# A nanobody against the strands and helix of ribosomal protein uL18

The surface covered by this nanobody ran across a stretch of β-strands, with a helix on one side and a loop on the other. It belongs to uL18, a protein of the bacterial large ribosomal subunit. None of these binders was made or assayed, and all structures and binding effects are predictions.

Target sequence: MSKKSKLYLRNKKRKRTKSSLKLGTHPRLVVYRSNIHIYAQVIDDNKSITLVAASSNDKKLSSSISKAKGKIEKSKVVGEAIGSELKSNKISQVIFDRNGYKYHGRIKALADSVRDVGIKL

Starting nanobody: EVQLVESGGGVVQPGRSLRLSCAASGFTISSYIMHWVRQAPGKGLEWIGNILTKGATYYNPSLKSLVTISRDDSTNTLYLQMNSLRAEDTAIYYCARIDYSSGNKYYWGKGTLVTVSS

The predicted pose of the binder on its target:
Amino acid sequence: MSKKSKLYLRNKKRKRTKSSLKLGTHPRLVVYRSNIHIYAQVIDDNKSITLVAASSNDKKLSSSISKAKGKIEKSKVVGEAIGSELKSNKISQVIFDRNGYKYHGRIKALADSVRDVGIKL
Amino acid sequence: EVQLVESGGGVVQPGRSLRLSCAASGFTISSYIMHWVRQAPGKGLEWIGNILTKGATYYNPSLKSLVTISRDDSTNTLYLQMNSLRAEDTAIYYCARIDYSSGNKYYWGKGTLVTVSS
Repeated sequence: MSKKSKLYLRNKKRKRTKSSLKLGTHPRLVVYRSNIHIYAQVIDDNKSITLVAASSNDKKLSSSISKAKGKIEKSKVVGEAIGSELKSNKISQVIFDRNGYKYHGRIKALADSVRDVGIKL
Repeated sequence: EVQLVESGGGVVQPGRSLRLSCAASGFTISSYIMHWVRQAPGKGLEWIGNILTKGATYYNPSLKSLVTISRDDSTNTLYLQMNSLRAEDTAIYYCARIDYSSGNKYYWGKGTLVTVSS
């Protein structure tokens, strides 16, 4: 994307709204995965605002992750962790963004764990 | 009634530090995600960072090394520490409470002006 295009889009956004942090109706839960780890991040509709995050690489989850028997179980641990963070921060609903991954396996396991904690997806 | 009042702005020289305060009333500040946002002259709003109910903080990557957000629960006050101030940090600074429930609700302060000038 050219520098001109990026600047034009930013300026157009700012002209359209004076309170230009585009805080939509619900934050977005975005997942990323590698062969080893799974990551989840909850972002305000303006992608520059991070609300909560959790991953299988987090030090504070290391005990639970080390006990998990496989990538599906590790995904459930991450889903439970980010779901708990959402509840404690009074976020009851998010939009699930599978980030181009198929909705099954590790991705589905994470999403199901977030639902099991009580978060509406 | 939810109210947010920012203070601590003023004229400062480049390279100096400044701490902004946001006094909250009508709610317990540690029960909500709190944000700092700024608006430079002729620019849109720029998110600085937040502090979560349990105290975790997230920052705009472009500002991460220059700012620190903290909170004093006993005085119900949010803080923004800014270091090594530059002319480009001249802006009106706002604190905000943003409720992420059905149909997001926004509570903003009046802002405090920081001018960085030699």

Numbering runs sequentially along each chain, without an antibody scheme.

At the start, the binder's framework residue Trp47 and CDR2 residues Asn50, Leu52 and Tyr58 lay along target residues Ser48 to Ala53. Binder Ile33 in CDR1 and Thr53 in CDR2 met the target's helix at Asn89. From CDR3, Tyr100 rested among target Pro27, Asp44, Leu51 and Ile91. Each round mutated the running best, initially this design.

## CDR2 and the target's helix

Round 1 changed lysine 54 to arginine, serine 102 to glycine and asparagine 104 to isoleucine. The design ranked higher and became the running best. In CDR2, Lys54 had only grazed the helix, whereas Arg54 formed a salt bridge with target Glu85 and hydrogen bonds to Ser84 and Ser88. In CDR3, position 102 had no steady contact before or after, and Ile104 gave up a hydrogen bond to the backbone of target Gly24. Arginine seemed the likeliest contributor, though this round did not isolate it.

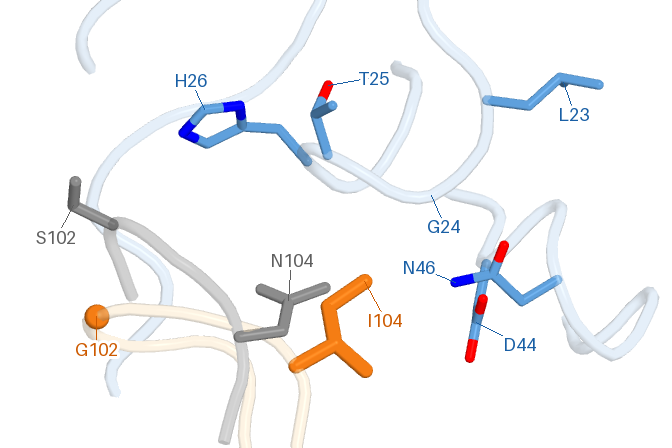
Asparagine 104 to isoleucine and serine 102 to glycine near target Gly24 and Asp44, with old side chains gray, new ones orange and target residues blue. Only one of the repeated predictions is pictured each time, with dashes for its possible hydrogen bonds; some don't hold up in repeat predictions, and the text doesn't count them.

Round 2 took arginine 54 to serine, and computed binding went down. Ser54 merely brushed target Glu85, and binder Leu52 lost its packing against target Asn89. Serine was probably too short to replace arginine's salt bridge and hydrogen bonds.

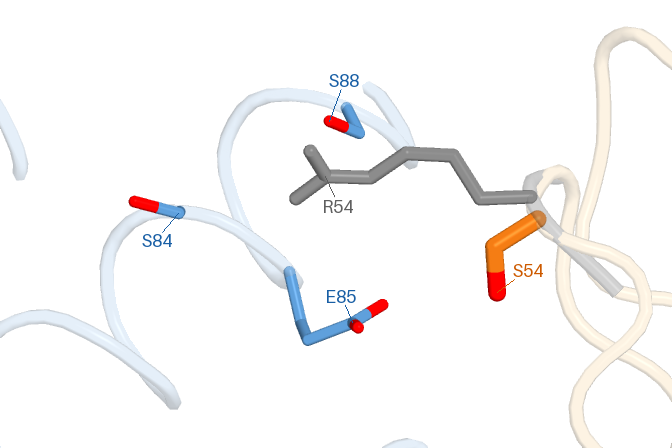
Arginine 54 to serine, with target Ser84, Glu85 and Ser88.

Round 3 combined isoleucine 33 to leucine, threonine 53 to alanine and arginine 54 to histidine. It was inferior by the score. Leu33 added contact with target Leu51, but Ala53 kept only its backbone hydrogen bond to target Asn89, and His54 offered just a hydrogen bond to target Glu85. The sparser hold on the helix may have outweighed the new packing.

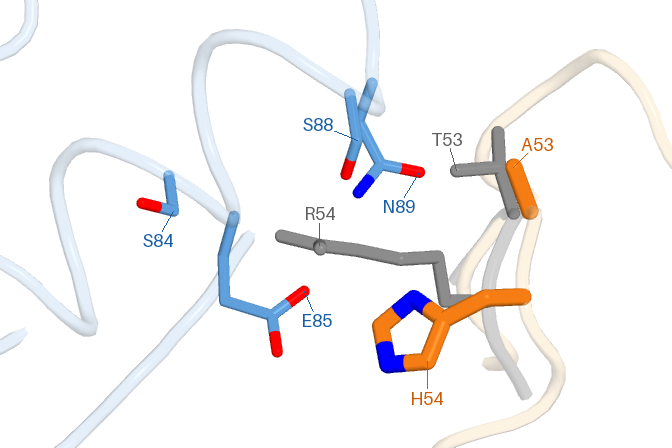
Arginine 54 to histidine and threonine 53 to alanine, with target Glu85, Ser88 and Asn89.

In round 4, threonine 53 to valine ranked higher and was carried forward. Replacing a hydroxyl with a methyl removed side-chain hydrogen bonds to target Ser88 and Asn89. Val53 packed against both instead and preserved its backbone bond to Asn89. Because polar groups must shed water to pair up, threonine's bonds may have been worth less than this packing.

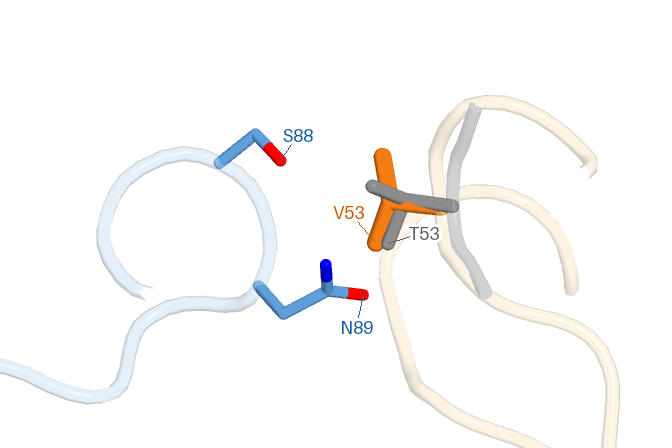
Threonine 53 to valine, with target Ser88 and Asn89.

Round 5 introduced valine 53 to threonine, arginine 54 to phenylalanine and isoleucine 104 to tyrosine. Computed binding fell sharply, and the pose shifted. Phe54 lay against target Lys60 and Glu85 but could form no salt bridge, while Thr53 left target Asn89 to bond with Glu85. Tyr104 gained packing on target Pro27 and Asp44, but binder Leu52 and Tyr58 came away from target Val52, suggesting that CDR2 had been unseated.

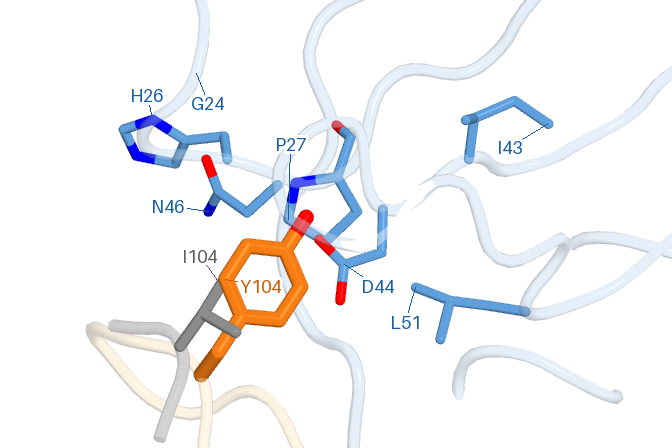
Isoleucine 104 to tyrosine, with target His26, Pro27 and Asp44.

Round 6, arginine 54 to lysine, ranked lower. Lys54 still bonded to and packed against target Ser88, but lost the links to Ser84 and Glu85. Positive charge alone appeared insufficient, probably because arginine's broad guanidinium group can engage several neighbors at once.

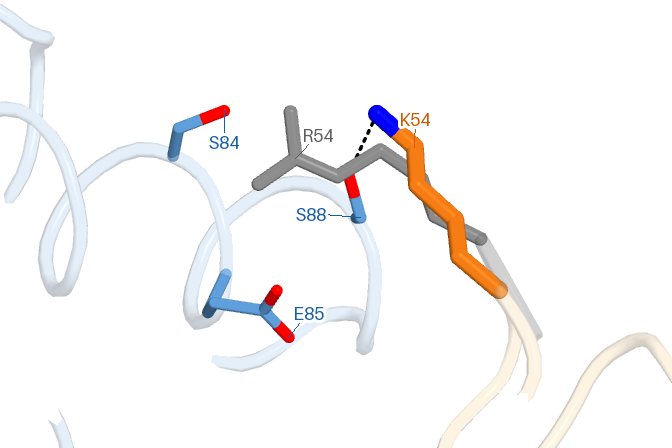
Arginine 54 to lysine, with target Ser84, Glu85 and Ser88.

## CDR3 and the surface around target Asp44

Round 7 changed serine 101 to methionine and tyrosine 106 to phenylalanine, both in CDR3. The result was far inferior by the score. Tyr106 had hydrogen-bonded to target Asp44 and leaned on Lys47, whereas Phe106 found no steady partner in a shifted pose. Met101 gained packing on target Lys90. The missing hydroxyl was a plausible cause, although methionine could have contributed.

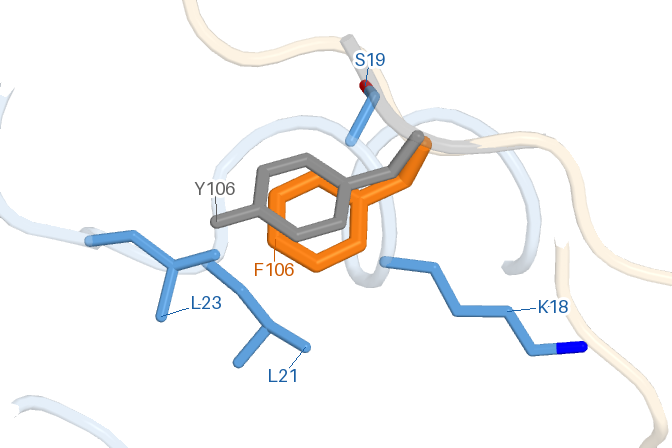
Tyrosine 106 to phenylalanine, with the old binder overlaid on the new pose near target Lys18, Ser19, Leu21 and Leu23.

Round 8 brought together valine 53 to threonine, arginine 54 to phenylalanine and tyrosine 106 to threonine. It ranked far lower. The binder adopted a different pose, with Thr53 at target Glu80, Phe54 among target residues including Ala68 and Val77, and Thr106 without lasting contact. Removing polar anchors on both sides of the site probably released the original arrangement.

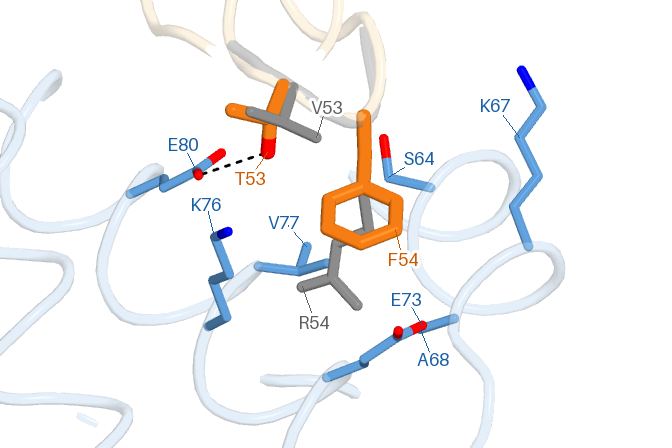
Arginine 54 to phenylalanine and valine 53 to threonine, with the old binder overlaid on the new pose near target Ser64, Val77 and Glu80.

With isoleucine 98 to valine and isoleucine 104 to methionine in round 9, computed binding went down. Val98 lost isoleucine's faint contact with target Asp44 and Ile49. Met104 packed against target His26, Pro27 and Asp44, an area Ile104 had only skimmed. These contacts did not explain the decline.

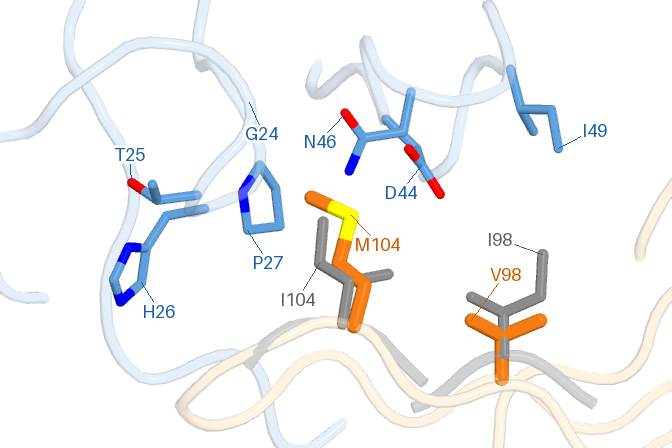
Isoleucine 104 to methionine and isoleucine 98 to valine, with target His26, Pro27, Asp44 and Ile49.

Round 10 changed tyrosine 58 to asparagine, isoleucine 98 to valine and tyrosine 100 to phenylalanine. Superior by the score, it became the running best. Asn58 gave up packing on target Val52 and Ala53 and a bond to the latter's backbone. Phe100 left target Asp44 but stayed against nonpolar Pro27, Leu51 and Ile91. Meanwhile Val98 settled on target Leu51, Ile104 on target Pro27 and Asp44, and Tyr106 added packing on that aspartate. A closer CDR3 fit may have offset the CDR2 losses, but no single mutation could be credited.

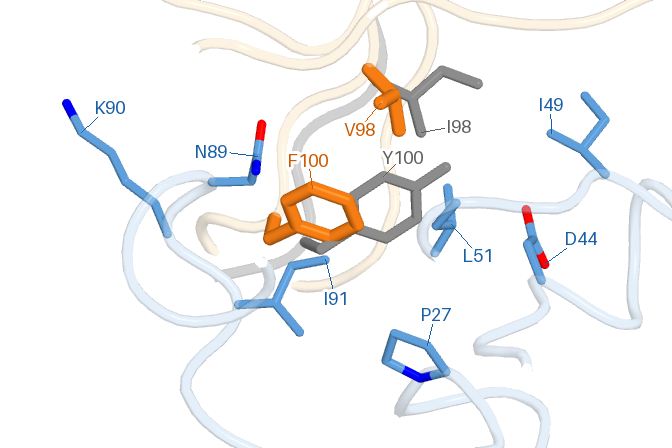
Tyrosine 100 to phenylalanine and isoleucine 98 to valine, with target Pro27, Asp44, Leu51 and Ile91.

## The strand backbone and its flanks

Round 11 tried asparagine 50 to isoleucine, alanine 56 to lysine and isoleucine 104 to valine. Computed binding dropped steeply, and no reliable pose emerged. Asn50 had hydrogen-bonded to the backbone of target Thr50 and Leu51, which an isoleucine side chain cannot do. Lys56 also added charge near target Lys60 and Glu85, and Val104 shortened a packing residue, so the cause remained uncertain.

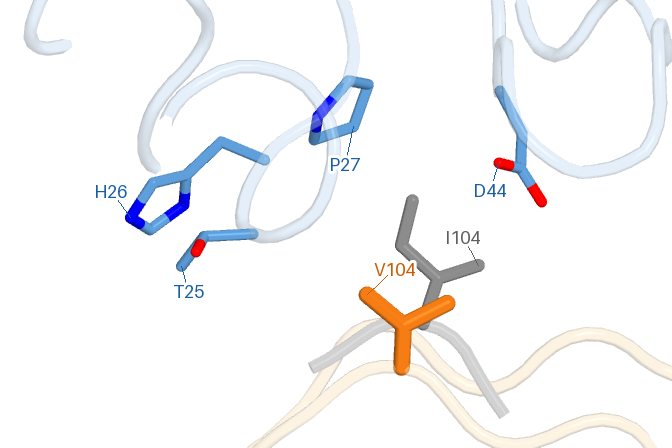
Isoleucine 104 to valine, with the variant overlaid on the earlier pose near target Pro27 and Asp44.

Round 12 made the mutations valine 53 to threonine, asparagine 58 to tryptophan and isoleucine 104 to glutamate. The variant ranked much lower and could not be placed with confidence. Ile104 had rested against target Pro27 and Asp44, so glutamate there may have met a repelling charge. Tryptophan's bulk beside the strand was another possible burden.

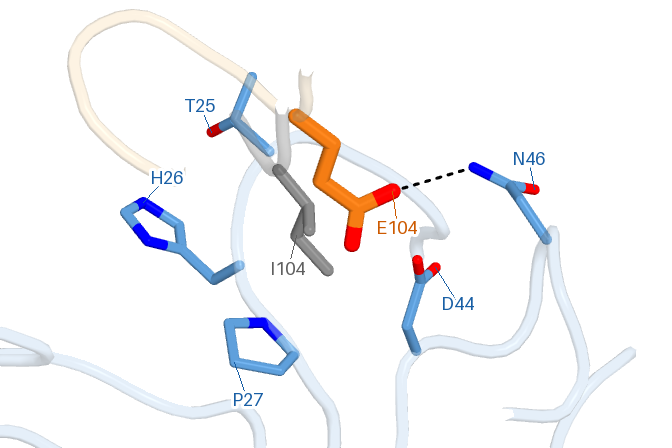
Isoleucine 104 to glutamate, with target Pro27, Asp44 and Asn46.

In round 13, histidine 35 to alanine, leucine 52 to glutamate and tyrosine 106 to tryptophan were together far inferior by the score. Ala35 in CDR1 lost histidine's contact with target Ile49. Leu52 had packed against target Glu85 and Asn89, and Glu52 brought a like charge close to Glu85, despite bonding to the backbone of target Ala53. Trp106 preserved the hydrogen bond to target Asp44, making repulsion and lost packing the more apparent explanations.

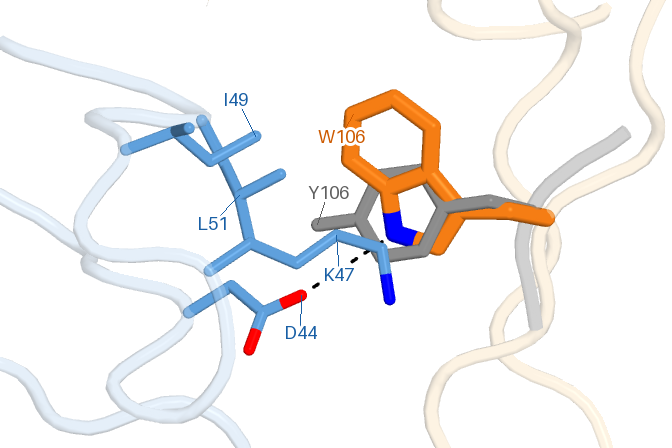
Tyrosine 106 to tryptophan, with target Asp44, Lys47 and Ile49.

Round 14 paired arginine 54 to phenylalanine with tyrosine 106 to glutamate. Computed binding went far down, leaving no trustworthy pose. The mutations removed the binder's partners for target Glu85 and Asp44, and Glu106 may also have repelled that aspartate.

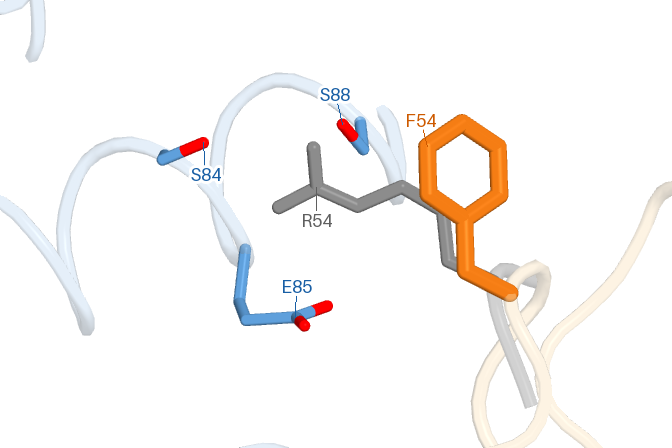
Arginine 54 to phenylalanine, with the variant overlaid on the earlier pose near target Ser84, Glu85 and Ser88.

## CDR1 and CDR3 at the edges of the site

Round 15 changed serine 31 to aspartate and lysine 105 to arginine. Computed binding went up, and both mutations entered the running best. Ser31 in CDR1 had lacked a steady partner, whereas Asp31 hydrogen-bonded through its backbone to target Lys90. Its negative charge may also have suited that lysine. Position 105 made no stable contact in either form, but its contribution could not be excluded.

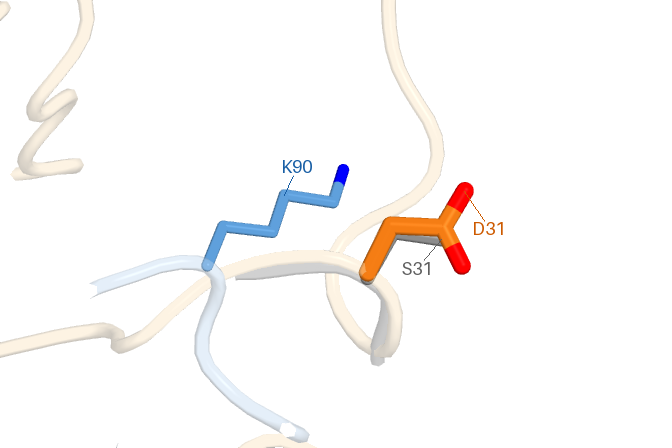
Serine 31 to aspartate, with target Lys90.

In round 16, tyrosine 106 to lysine ranked far lower, with no dependable pose. Tyr106 had bonded to target Asp44 while packing against Asp44, Lys47 and Ile49. Lysine could in principle pair with the aspartate, but probably could not replace the ring's packing and may have been repelled by target Lys47.

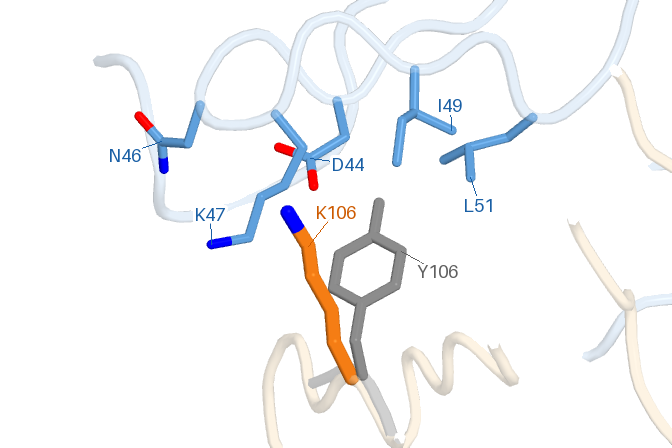
Tyrosine 106 to lysine, with the variant overlaid on the earlier pose near target Asp44, Lys47 and Ile49.

Round 17 combined aspartate 31 to lysine, glycine 103 to threonine and isoleucine 104 to tyrosine. It ranked about level, so the running best stayed. Lys31 only grazed target Lys90, Thr103 had no steady contact, and Tyr104 extended its packing to target His26. Neighboring CDR3 residues traded contacts too, and the gains and losses may have cancelled.

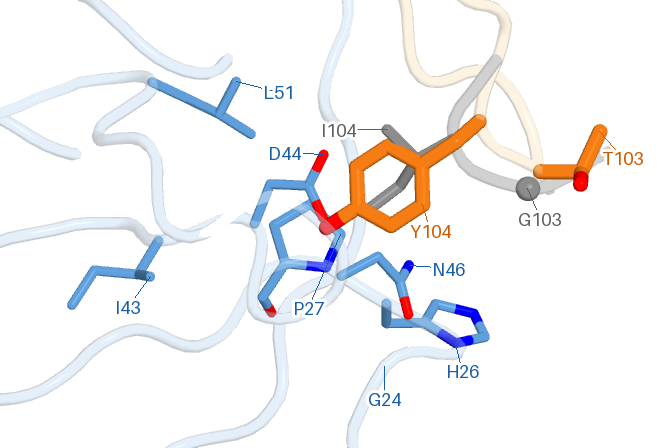
Isoleucine 104 to tyrosine and glycine 103 to threonine, with target His26, Pro27 and Asp44.

## The center of the site, at target Ile49 to Leu51

Round 18 introduced histidine 35 to phenylalanine, asparagine 50 to tyrosine and asparagine 58 to tyrosine. It was greatly inferior by the score. Phe35 still touched target Ile49, and Tyr50 packed on target Ile49 and Leu51, keeping the backbone bond to Thr50 but losing that to Leu51. The pose shifted, Tyr58 found no lasting contact, and binder Trp47 and Tyr106 lost some packing. The larger rings may have crowded the strand.

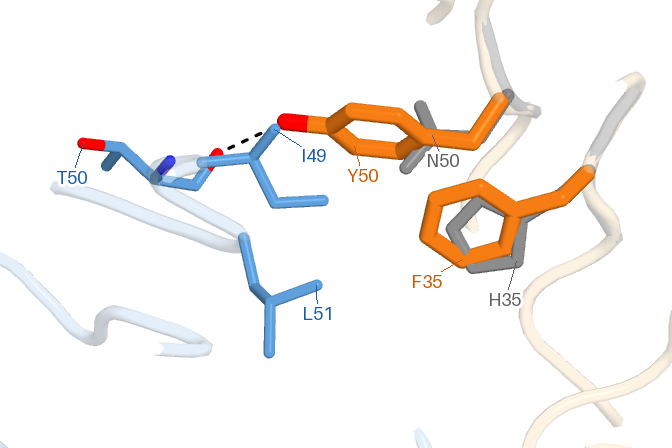
Asparagine 50 to tyrosine and histidine 35 to phenylalanine, with the old binder overlaid on the new pose near target Ile49, Thr50 and Leu51.

Round 19 took isoleucine 33 to valine and asparagine 50 to aspartate. Computed binding fell heavily, and the binder's placement was uncertain. Aspartate matches asparagine in size but lacks its hydrogen-bond donor, so it may have been a poor partner for the target's backbone carbonyls. Shortening Ile33 could also have cost packing on target Asn89.

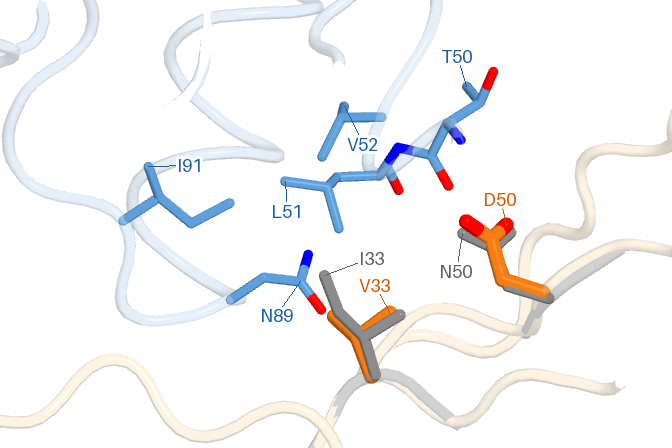
Isoleucine 33 to valine and asparagine 50 to aspartate, with the variant overlaid on the earlier pose near target Thr50, Leu51 and Asn89.

## The whole interface

The overall best design came from round 15 and ranked far higher than the start, with a confidently predicted interface. It carried the new residues Asp31, Val53, Arg54, Asn58, Val98, Phe100, Gly102, Ile104 and Arg105.

Final nanobody: EVQLVESGGGVVQPGRSLRLSCAASGFTISDYIMHWVRQAPGKGLEWIGNILVRGATNYNPSLKSLVTISRDDSTNTLYLQMNSLRAEDTAIYYCARVDFSGGIRYYWGKGTLVTVSS

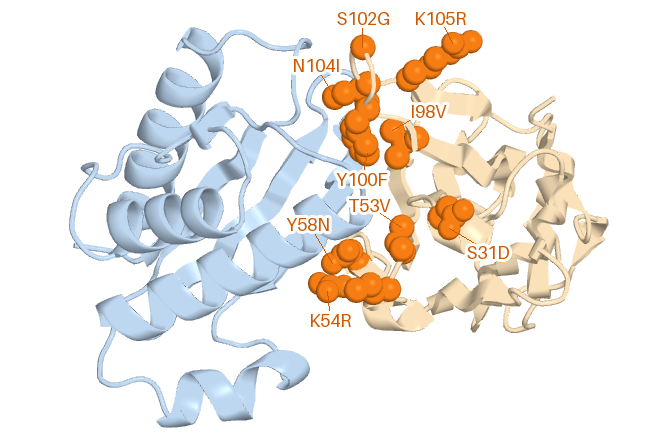
The final complex, with the target pale blue, the binder pale orange and side chains differing from the start as orange spheres.

The predictions favored polar anchors on either side of a nonpolar center. Single mutations gave the firmest evidence: binder Arg54 was preferred to lysine or serine against target Ser84, Glu85 and Ser88; Val53 to threonine beside target Asn89; and Tyr106, with its ring and hydroxyl, to lysine at target Asp44, Lys47 and Ile49.

Combined mutations suggested, less firmly, keeping a small neutral hydrogen-bond donor at binder position 50 for the strand backbone, along with packing from binder His35, Leu52 and Phe100. Position 104 accepted isoleucine or, in one setting, tyrosine, and Asp31 appeared compatible but dispensable. The predictions argued against acidic side chains facing target Asp44 or Glu85, several added rings over the central strand, and removal of either anchor.